# Fitting a minibinder to the loops and arginines of Tubby C 2

How do you hold on to a surface made largely of loops and arginines? An arginine ends in a positive charge, but its long stem can also lie against a hydrocarbon. A loop may expose backbone groups that are otherwise content with water. Every polar contact has to repay the cost of displacing that water. This is the problem posed by our site on Tubby C 2, from Corynebacterium.

The target sequence: MTTVWWRGAALEGTDAAVATVEGATITADGHRITMVSTSPASLRGVDERGQRYLLRKTSLTVARYAAECGGRPYTVRRTRGRCRDIIDARGITVATTNGHLNGELEVTVQGDCASEALVGDLLFITWALTYVDTPTRRLRY

The starting binder, a helical miniprotein of 81 residues: QYFKNLDILTEKEREILINGYNVYQELMEKQPFEDYDEFYDTFQDKLNEFHDKVQAKEKPSEEFIKEFEKIKNKFVKKYLQ

All the structures and binding outcomes here are computed, and none comes from a laboratory measurement.

At the outset, binder Phe3, Tyr21, Leu47 and His51 gather around target Leu60. Helix 2 runs past the target's Thr61, Arg64, Arg78 and Arg82, while the end of helix 1 meets its C-terminal tail. A script chooses the replacements, and each design is built on and compared with the best so far, which we call the incumbent.

## Around Leu60 and along the arginine flank

We begin with tyrosine in place of His51, and predicted binding is greatly reduced. Either ring rests against target Leu60, so the larger one finds no new partner, and elsewhere binder Asp37 loses its salt bridge to target Arg82. The local contacts do not explain so large a drop.

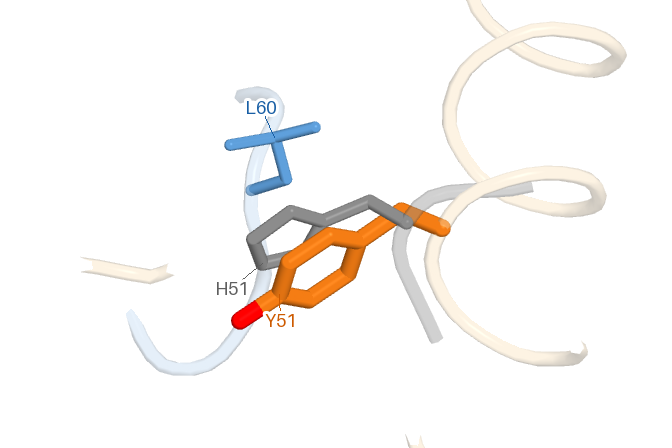
Tyrosine in place of His51 beside target Leu60, with the old side chain gray, the new one orange and target residues blue, as in all the close-ups. Dashes in these pictures mark polar contacts in a single prediction; only those that persist from model to model count as bonds in the text.

The next design combines lysine in place of Asn5, leucine in place of Ile18, isoleucine in place of Gln31 and tyrosine in place of His51. Predicted affinity is much lower. Only the tyrosine holds a steady contact, again with target Leu60. Binder Phe33 and Tyr36 find new partners in the target's tail, while contacts with its Gly81 and Arg82 are lost. The shared Tyr51 is a reasonable suspect.

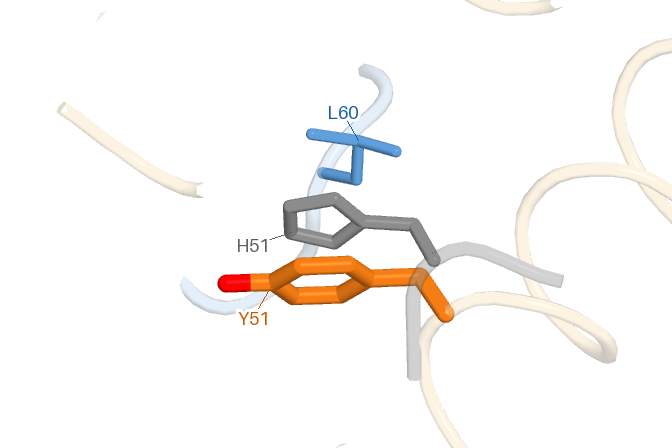
Tyrosine in place of His51, with target Leu60.

Methionine in place of Phe3, together with tyrosine in place of Asp37, is predicted to impair binding. The methionine still reaches target Leu60, and the tyrosine still lies against target Gly81. But a neutral ring cannot keep the salt bridge to target Arg82, which may account for part of the cost.

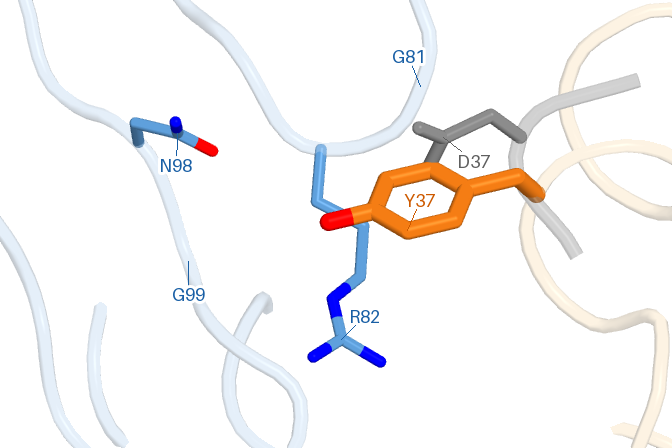
Tyrosine in place of Asp37, with target Gly81, Arg82, Asn98 and Gly99.

Now take phenylalanine in place of Met28, alanine in place of Tyr40, isoleucine in place of Leu47 and asparagine in place of Asp52. The modelled interaction gets much weaker. Phe28 trades target Tyr141 for Val62 and the side of Arg138, and Ile47 keeps the leucine's partners. Ala40 no longer reaches target Arg82, and Asn52 gives up the salt bridge to target Arg64. Either loss could matter.

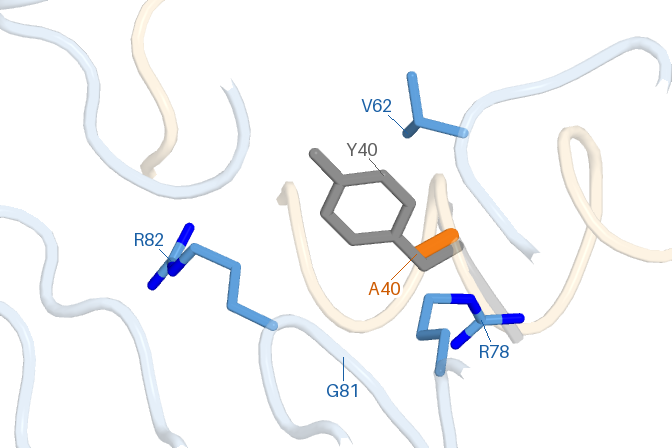
Alanine in place of Tyr40, with target Val62, Arg78, Gly81 and Arg82.

With methionine in place of Tyr21, in helix 1, predicted binding is sharply reduced. Both side chains touch target Leu60, so the contacts alone give no explanation. Perhaps a flexible chain supports this patch less well than a broad, rigid ring.

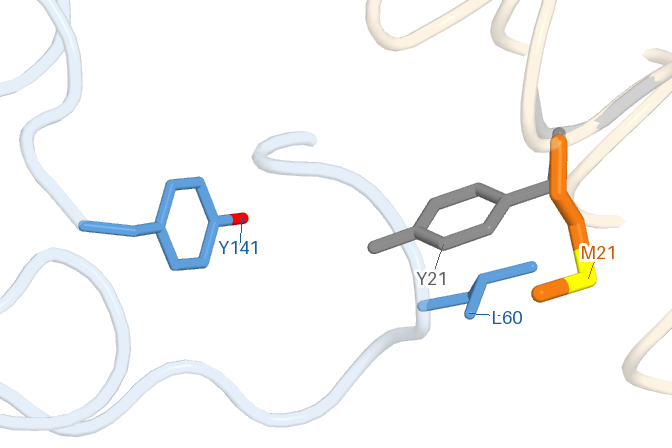
Methionine in place of Tyr21, with target Leu60 and Tyr141.

## Helix 2 against Thr61 and Arg78

Aspartate in place of Asn48 is predicted to boost binding, and this design becomes the incumbent. The asparagine already hydrogen-bonds to the side chain and backbone of target Thr61. Aspartate keeps those bonds and adds the backbone of target Leu60. The two residues have nearly the same shape, but both carboxylate oxygens accept hydrogen bonds, which plausibly suits the loop's backbone NH groups.

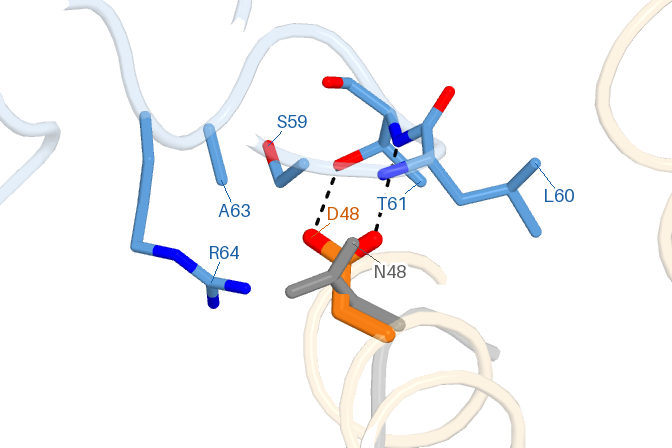
Aspartate in place of Asn48, with target Ser59, Leu60, Thr61, Ala63 and Arg64.

With serine in place of Asp41, predicted binding is essentially unchanged, so the incumbent stays. The serine gives up a salt bridge to target Arg78, a contact with Arg80 and a hydrogen bond to the Gly81 backbone. Binder Asp37 takes over that backbone bond, which may compensate. A residue can look busy and still be replaceable.

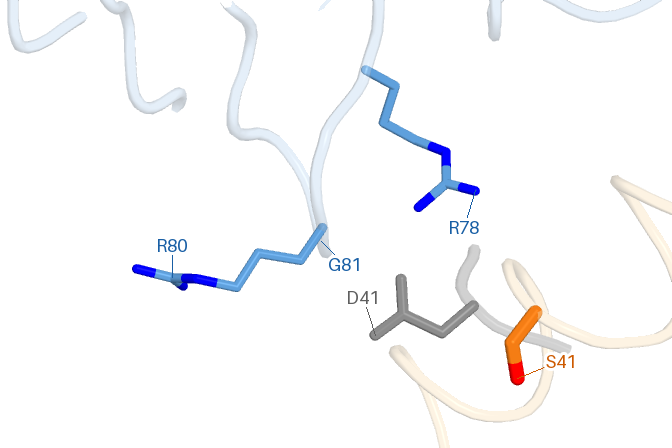
Serine in place of Asp41, with target Arg78, Arg80 and Gly81.

Next come glutamine in place of Asp41 and glutamate in place of Gln44. Predicted affinity is higher, and both are carried forward. Gln41 only grazes target Arg80. Glu44 keeps the contact with target Thr61, extends to Ala63 and forms a salt bridge with Arg78, as binder positions 41 and 45 let go of that arginine. The charge may be better placed here, although the pair cannot tell us which replacement helps.

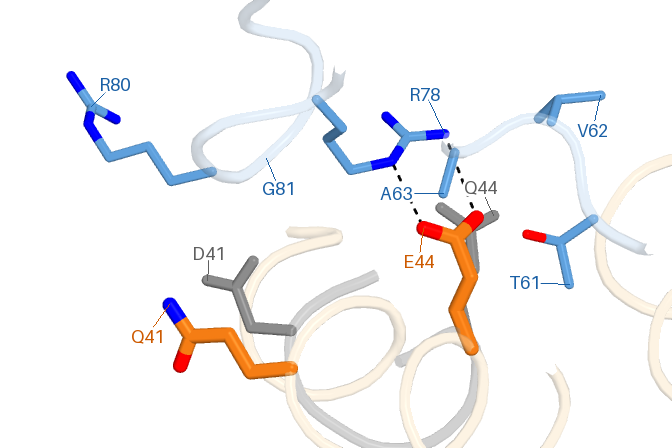
Glutamate in place of Gln44 and glutamine in place of Asp41, with target Thr61, Val62, Ala63, Arg78, Arg80 and Gly81.

Methionine in place of Phe3, glutamate in place of Gln31, arginine in place of Glu44 and lysine in place of Leu47 are together predicted to diminish binding severely. The complex cannot be modelled reliably, so we reason from the old contacts. Arg44 would face target Arg78, like charge against like, and Lys47 would bring a charge to where leucine covers target Leu60 and Thr61.

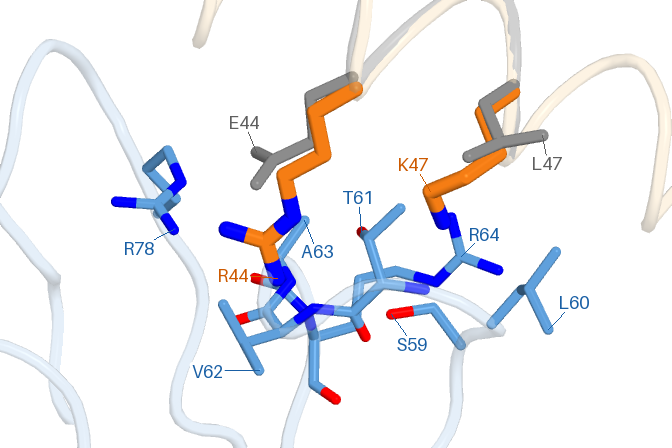
Arginine in place of Glu44 and lysine in place of Leu47, overlaid on the earlier pose with target Ser59 through Arg64 and Arg78.

Consider glutamate in place of Ile16, methionine in place of Gln31, glutamine in place of Glu44 and asparagine in place of Asp48. The modelled interaction becomes far weaker. Position 16 stays off the interface, and Met31 loses the glutamine's hydrogen bonds to target Arg82 and Arg138. Restoring the amides removes the Arg78 salt bridge and the Leu60 backbone bond. New contacts from binder Phe33 apparently do not make up the difference.

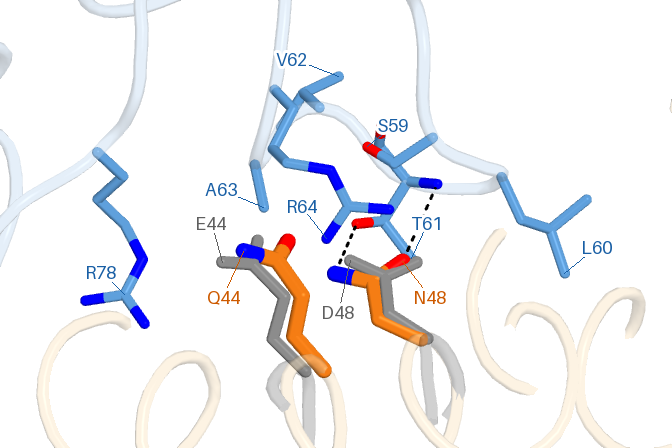
Asparagine in place of Asp48 and glutamine in place of Glu44, with target Ser59 through Arg64 and Arg78.

For methionine in place of Gln25 with glutamine in place of Leu47, predicted affinity is far lower, and the binder's placement is too uncertain to read. In the incumbent, Gln25 hydrogen-bonds to the backbone of target Tyr141, which a methionine side chain is ill suited to do. Gln47 would put a polar amide against target Leu60. Both are plausible costs.

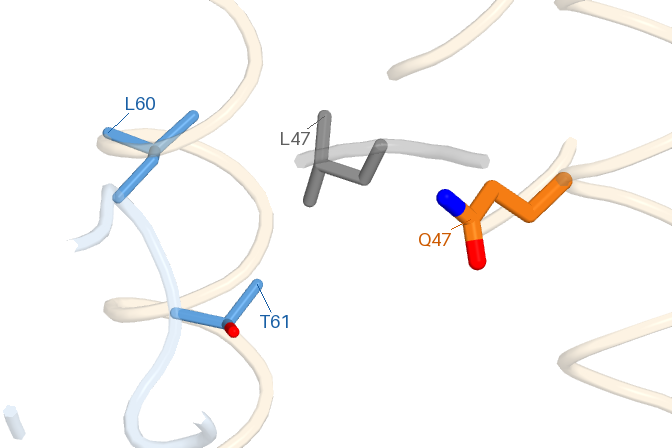
Glutamine in place of Leu47, overlaid on the earlier pose with target Leu60 and Thr61.

## The binder's N-terminus and its connecting loop

Methionine in place of Phe3, paired with isoleucine in place of Tyr21, is predicted to impair binding. Ile21 still touches target Leu60, but Met3 has no lasting contact. Removing both rings may leave that leucine less well enclosed.

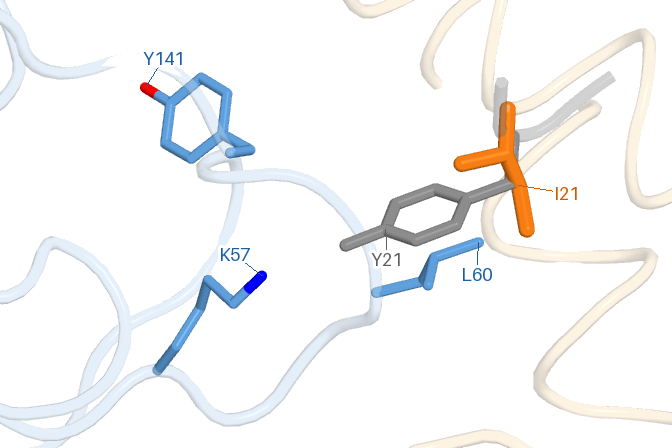
Isoleucine in place of Tyr21, with target Lys57, Leu60 and Tyr141.

Isoleucine in place of Tyr2 and leucine in place of Phe3 leave predicted binding about the same, and neither is kept. Ile2 drops the tyrosine's contacts with target Lys57 and Leu60, Leu3 stays on Leu60, and binder Asp37 gains a salt bridge to target Arg80. Aromatic rings seem optional at this end.

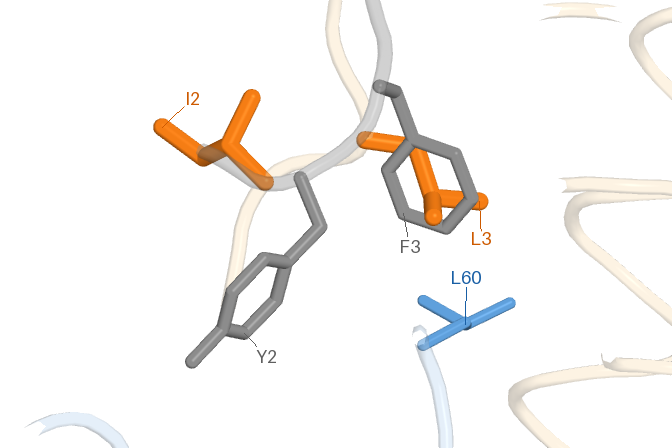
Isoleucine in place of Tyr2 and leucine in place of Phe3 near target Leu60, with the old binder overlaid on the new pose.

Now we have serine in place of Gln31, leucine in place of Tyr40, proline in place of Asp45 and lysine in place of Glu63. Predicted binding is improved, and all four enter the incumbent. Ser31 leaves target Arg82 and hydrogen-bonds to Arg138 through both backbone and side chain. Leu40 lies against target Arg78 and Arg82, where hydrocarbon could suit the arginine stems. Pro45 and Lys63 make no steady target contact. Nearby, binder Pro32 meets target Pro135, and Asp37 bridges to Arg82 again. No single replacement can claim the gain.

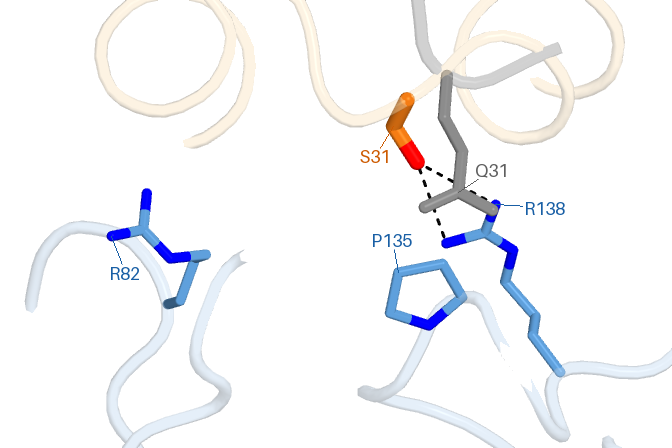
Serine in place of Gln31, with target Arg82, Pro135 and Arg138.

## The face of helix 2 and its neighbours

Phenylalanine in place of Leu17, alanine in place of Leu40, lysine in place of Glu44 and lysine in place of Leu47 make the modelled interaction much weaker. No dependable arrangement emerges. Leu17 only brushes target Leu60 in the incumbent, but the others are well engaged. We would expect Ala40 to cover less of the arginines, Lys44 to repel target Arg78, and Lys47 to suit the Leu60 patch poorly.

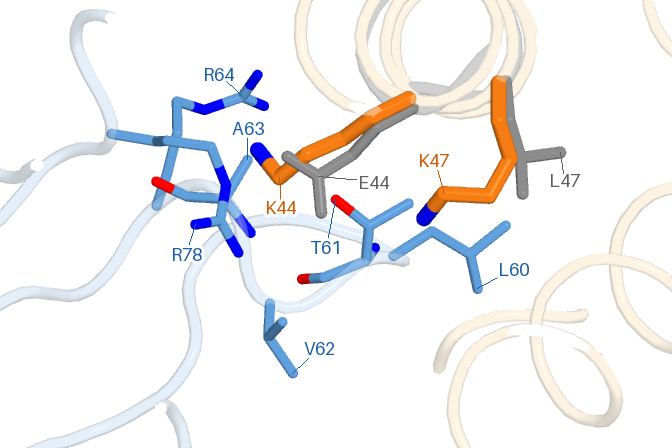
Lysine in place of both Glu44 and Leu47, overlaid on the earlier pose with target Leu60 through Arg64 and Arg78.

Alanine in place of Asp48 is predicted to diminish binding greatly. The hydrogen bonds to target Leu60 and Thr61 disappear, leaving a methyl group that just skims Thr61 and Arg64. Aspartate ranks above both asparagine and alanine, which suggests that this loop rewards a well-placed hydrogen-bond acceptor.

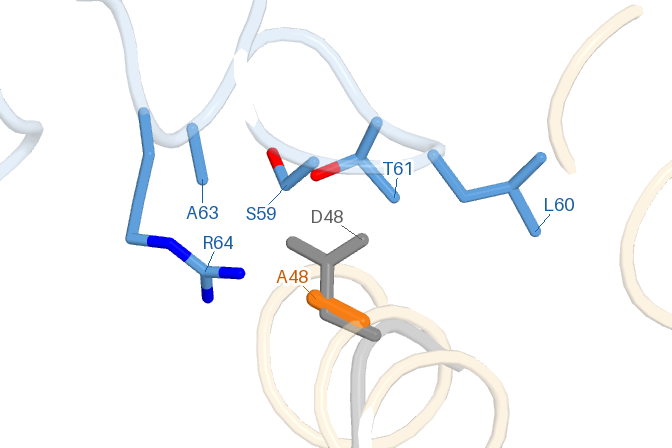
Alanine in place of Asp48, with target Ser59, Leu60, Thr61, Ala63 and Arg64.

With glutamine in place of Glu44, predicted affinity is lower. The amide still touches target Thr61 and Ala63 but loses Arg78, salt bridge included, and binder Pro32 and Leu40 also shed contacts. Because the shape hardly changes, this replacement is good evidence that the negative charge matters.

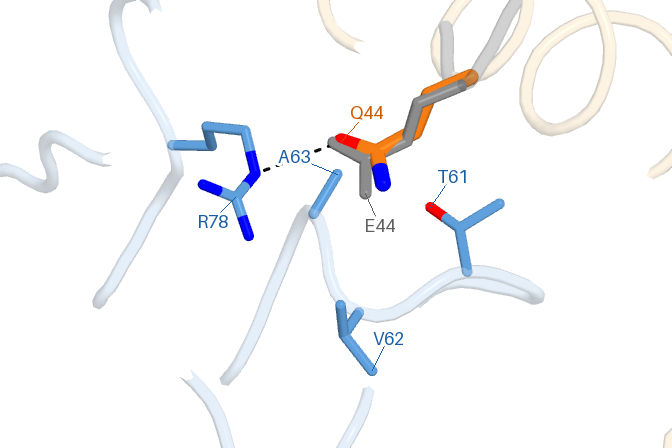
Glutamine in place of Glu44, with target Thr61, Val62, Ala63 and Arg78.

Predicted binding is reduced by serine in place of Asp35, just before helix 2. Neither residue holds a target contact. Yet binder Ser31 loses its backbone bond to target Arg138, and Pro32 leaves target Leu101 and Pro135. The aspartate may act indirectly, by helping to shape the binder's loop.

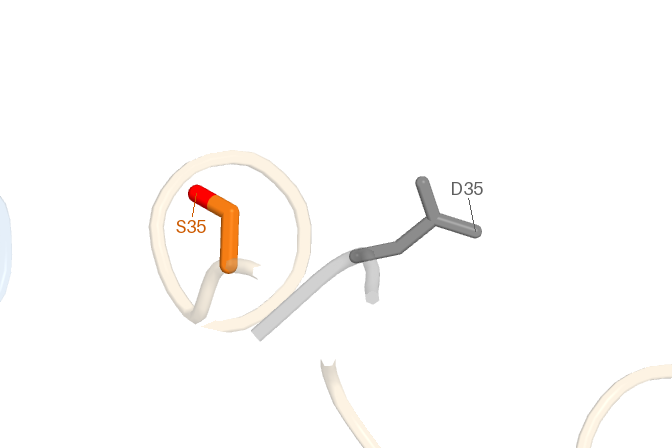
Serine in place of Asp35, with the old binder overlaid on the new pose and no target residue close enough to draw.

Tryptophan in place of Tyr21 leaves predicted affinity about level, and the incumbent stands. The larger ring keeps target Leu60 and reaches Tyr141, while binder Tyr2 loses target Lys57 and Gln25 loses its bond to Tyr141. Set beside methionine and isoleucine, this suggests a preference for an aromatic ring.

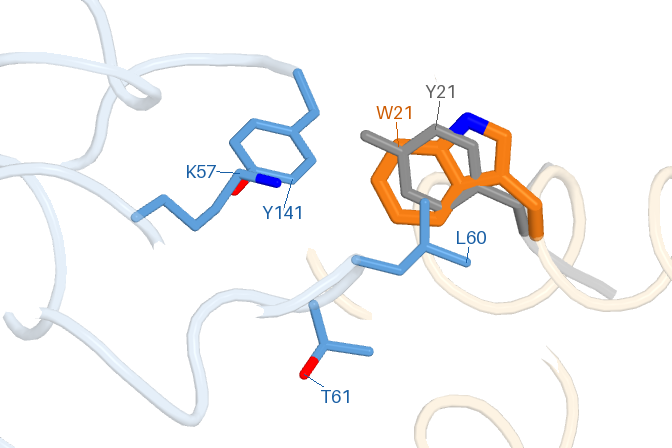
Tryptophan in place of Tyr21, with target Lys57, Leu60, Thr61 and Tyr141.

## The whole interface

The best design carries Ser31, Leu40, Gln41, Glu44, Pro45, Asp48 and Lys63. Its predicted binding is greatly improved over the start, and its interface is modelled with confidence.

Its sequence: QYFKNLDILTEKEREILINGYNVYQELMEKSPFEDYDEFLQTFEPKLDEFHDKVQAKEKPSEKFIKEFEKIKNKFVKKYLQ

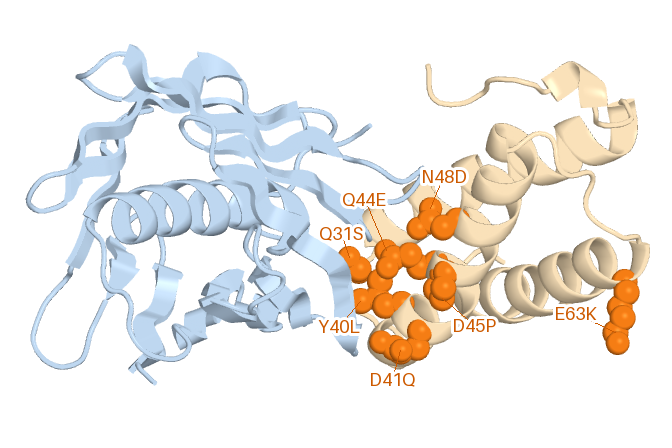
The final complex, with the target pale blue, the binder pale orange and side chains that differ from the start as orange spheres.

So what does this target want? Most clearly, the predictions favor two carboxylates on binder helix 2: aspartate at 48 for the target's Leu60–Thr61 loop, and glutamate at 44 for its Arg78. Position 41 can do without a charge. Binder Asp37 and Asp52 pair with target Arg82 and Arg64, though neither is tested alone.

Around target Leu60, the predictions favor an aromatic ring at binder position 21, histidine over tyrosine at 51, and leucine at 47, with phenylalanine or leucine at 3. On the other flank, they favor keeping Asp35, along with the Ser31 and Leu40 that arrive as part of a group.

Avoid neutralizing 44 or 48, or removing the ring at 21. Be wary, too, of a positive charge at 44, a polar side chain at 47 and alanine at 40: these appear only in combinations, but every design carrying one is predicted to bind much more weakly.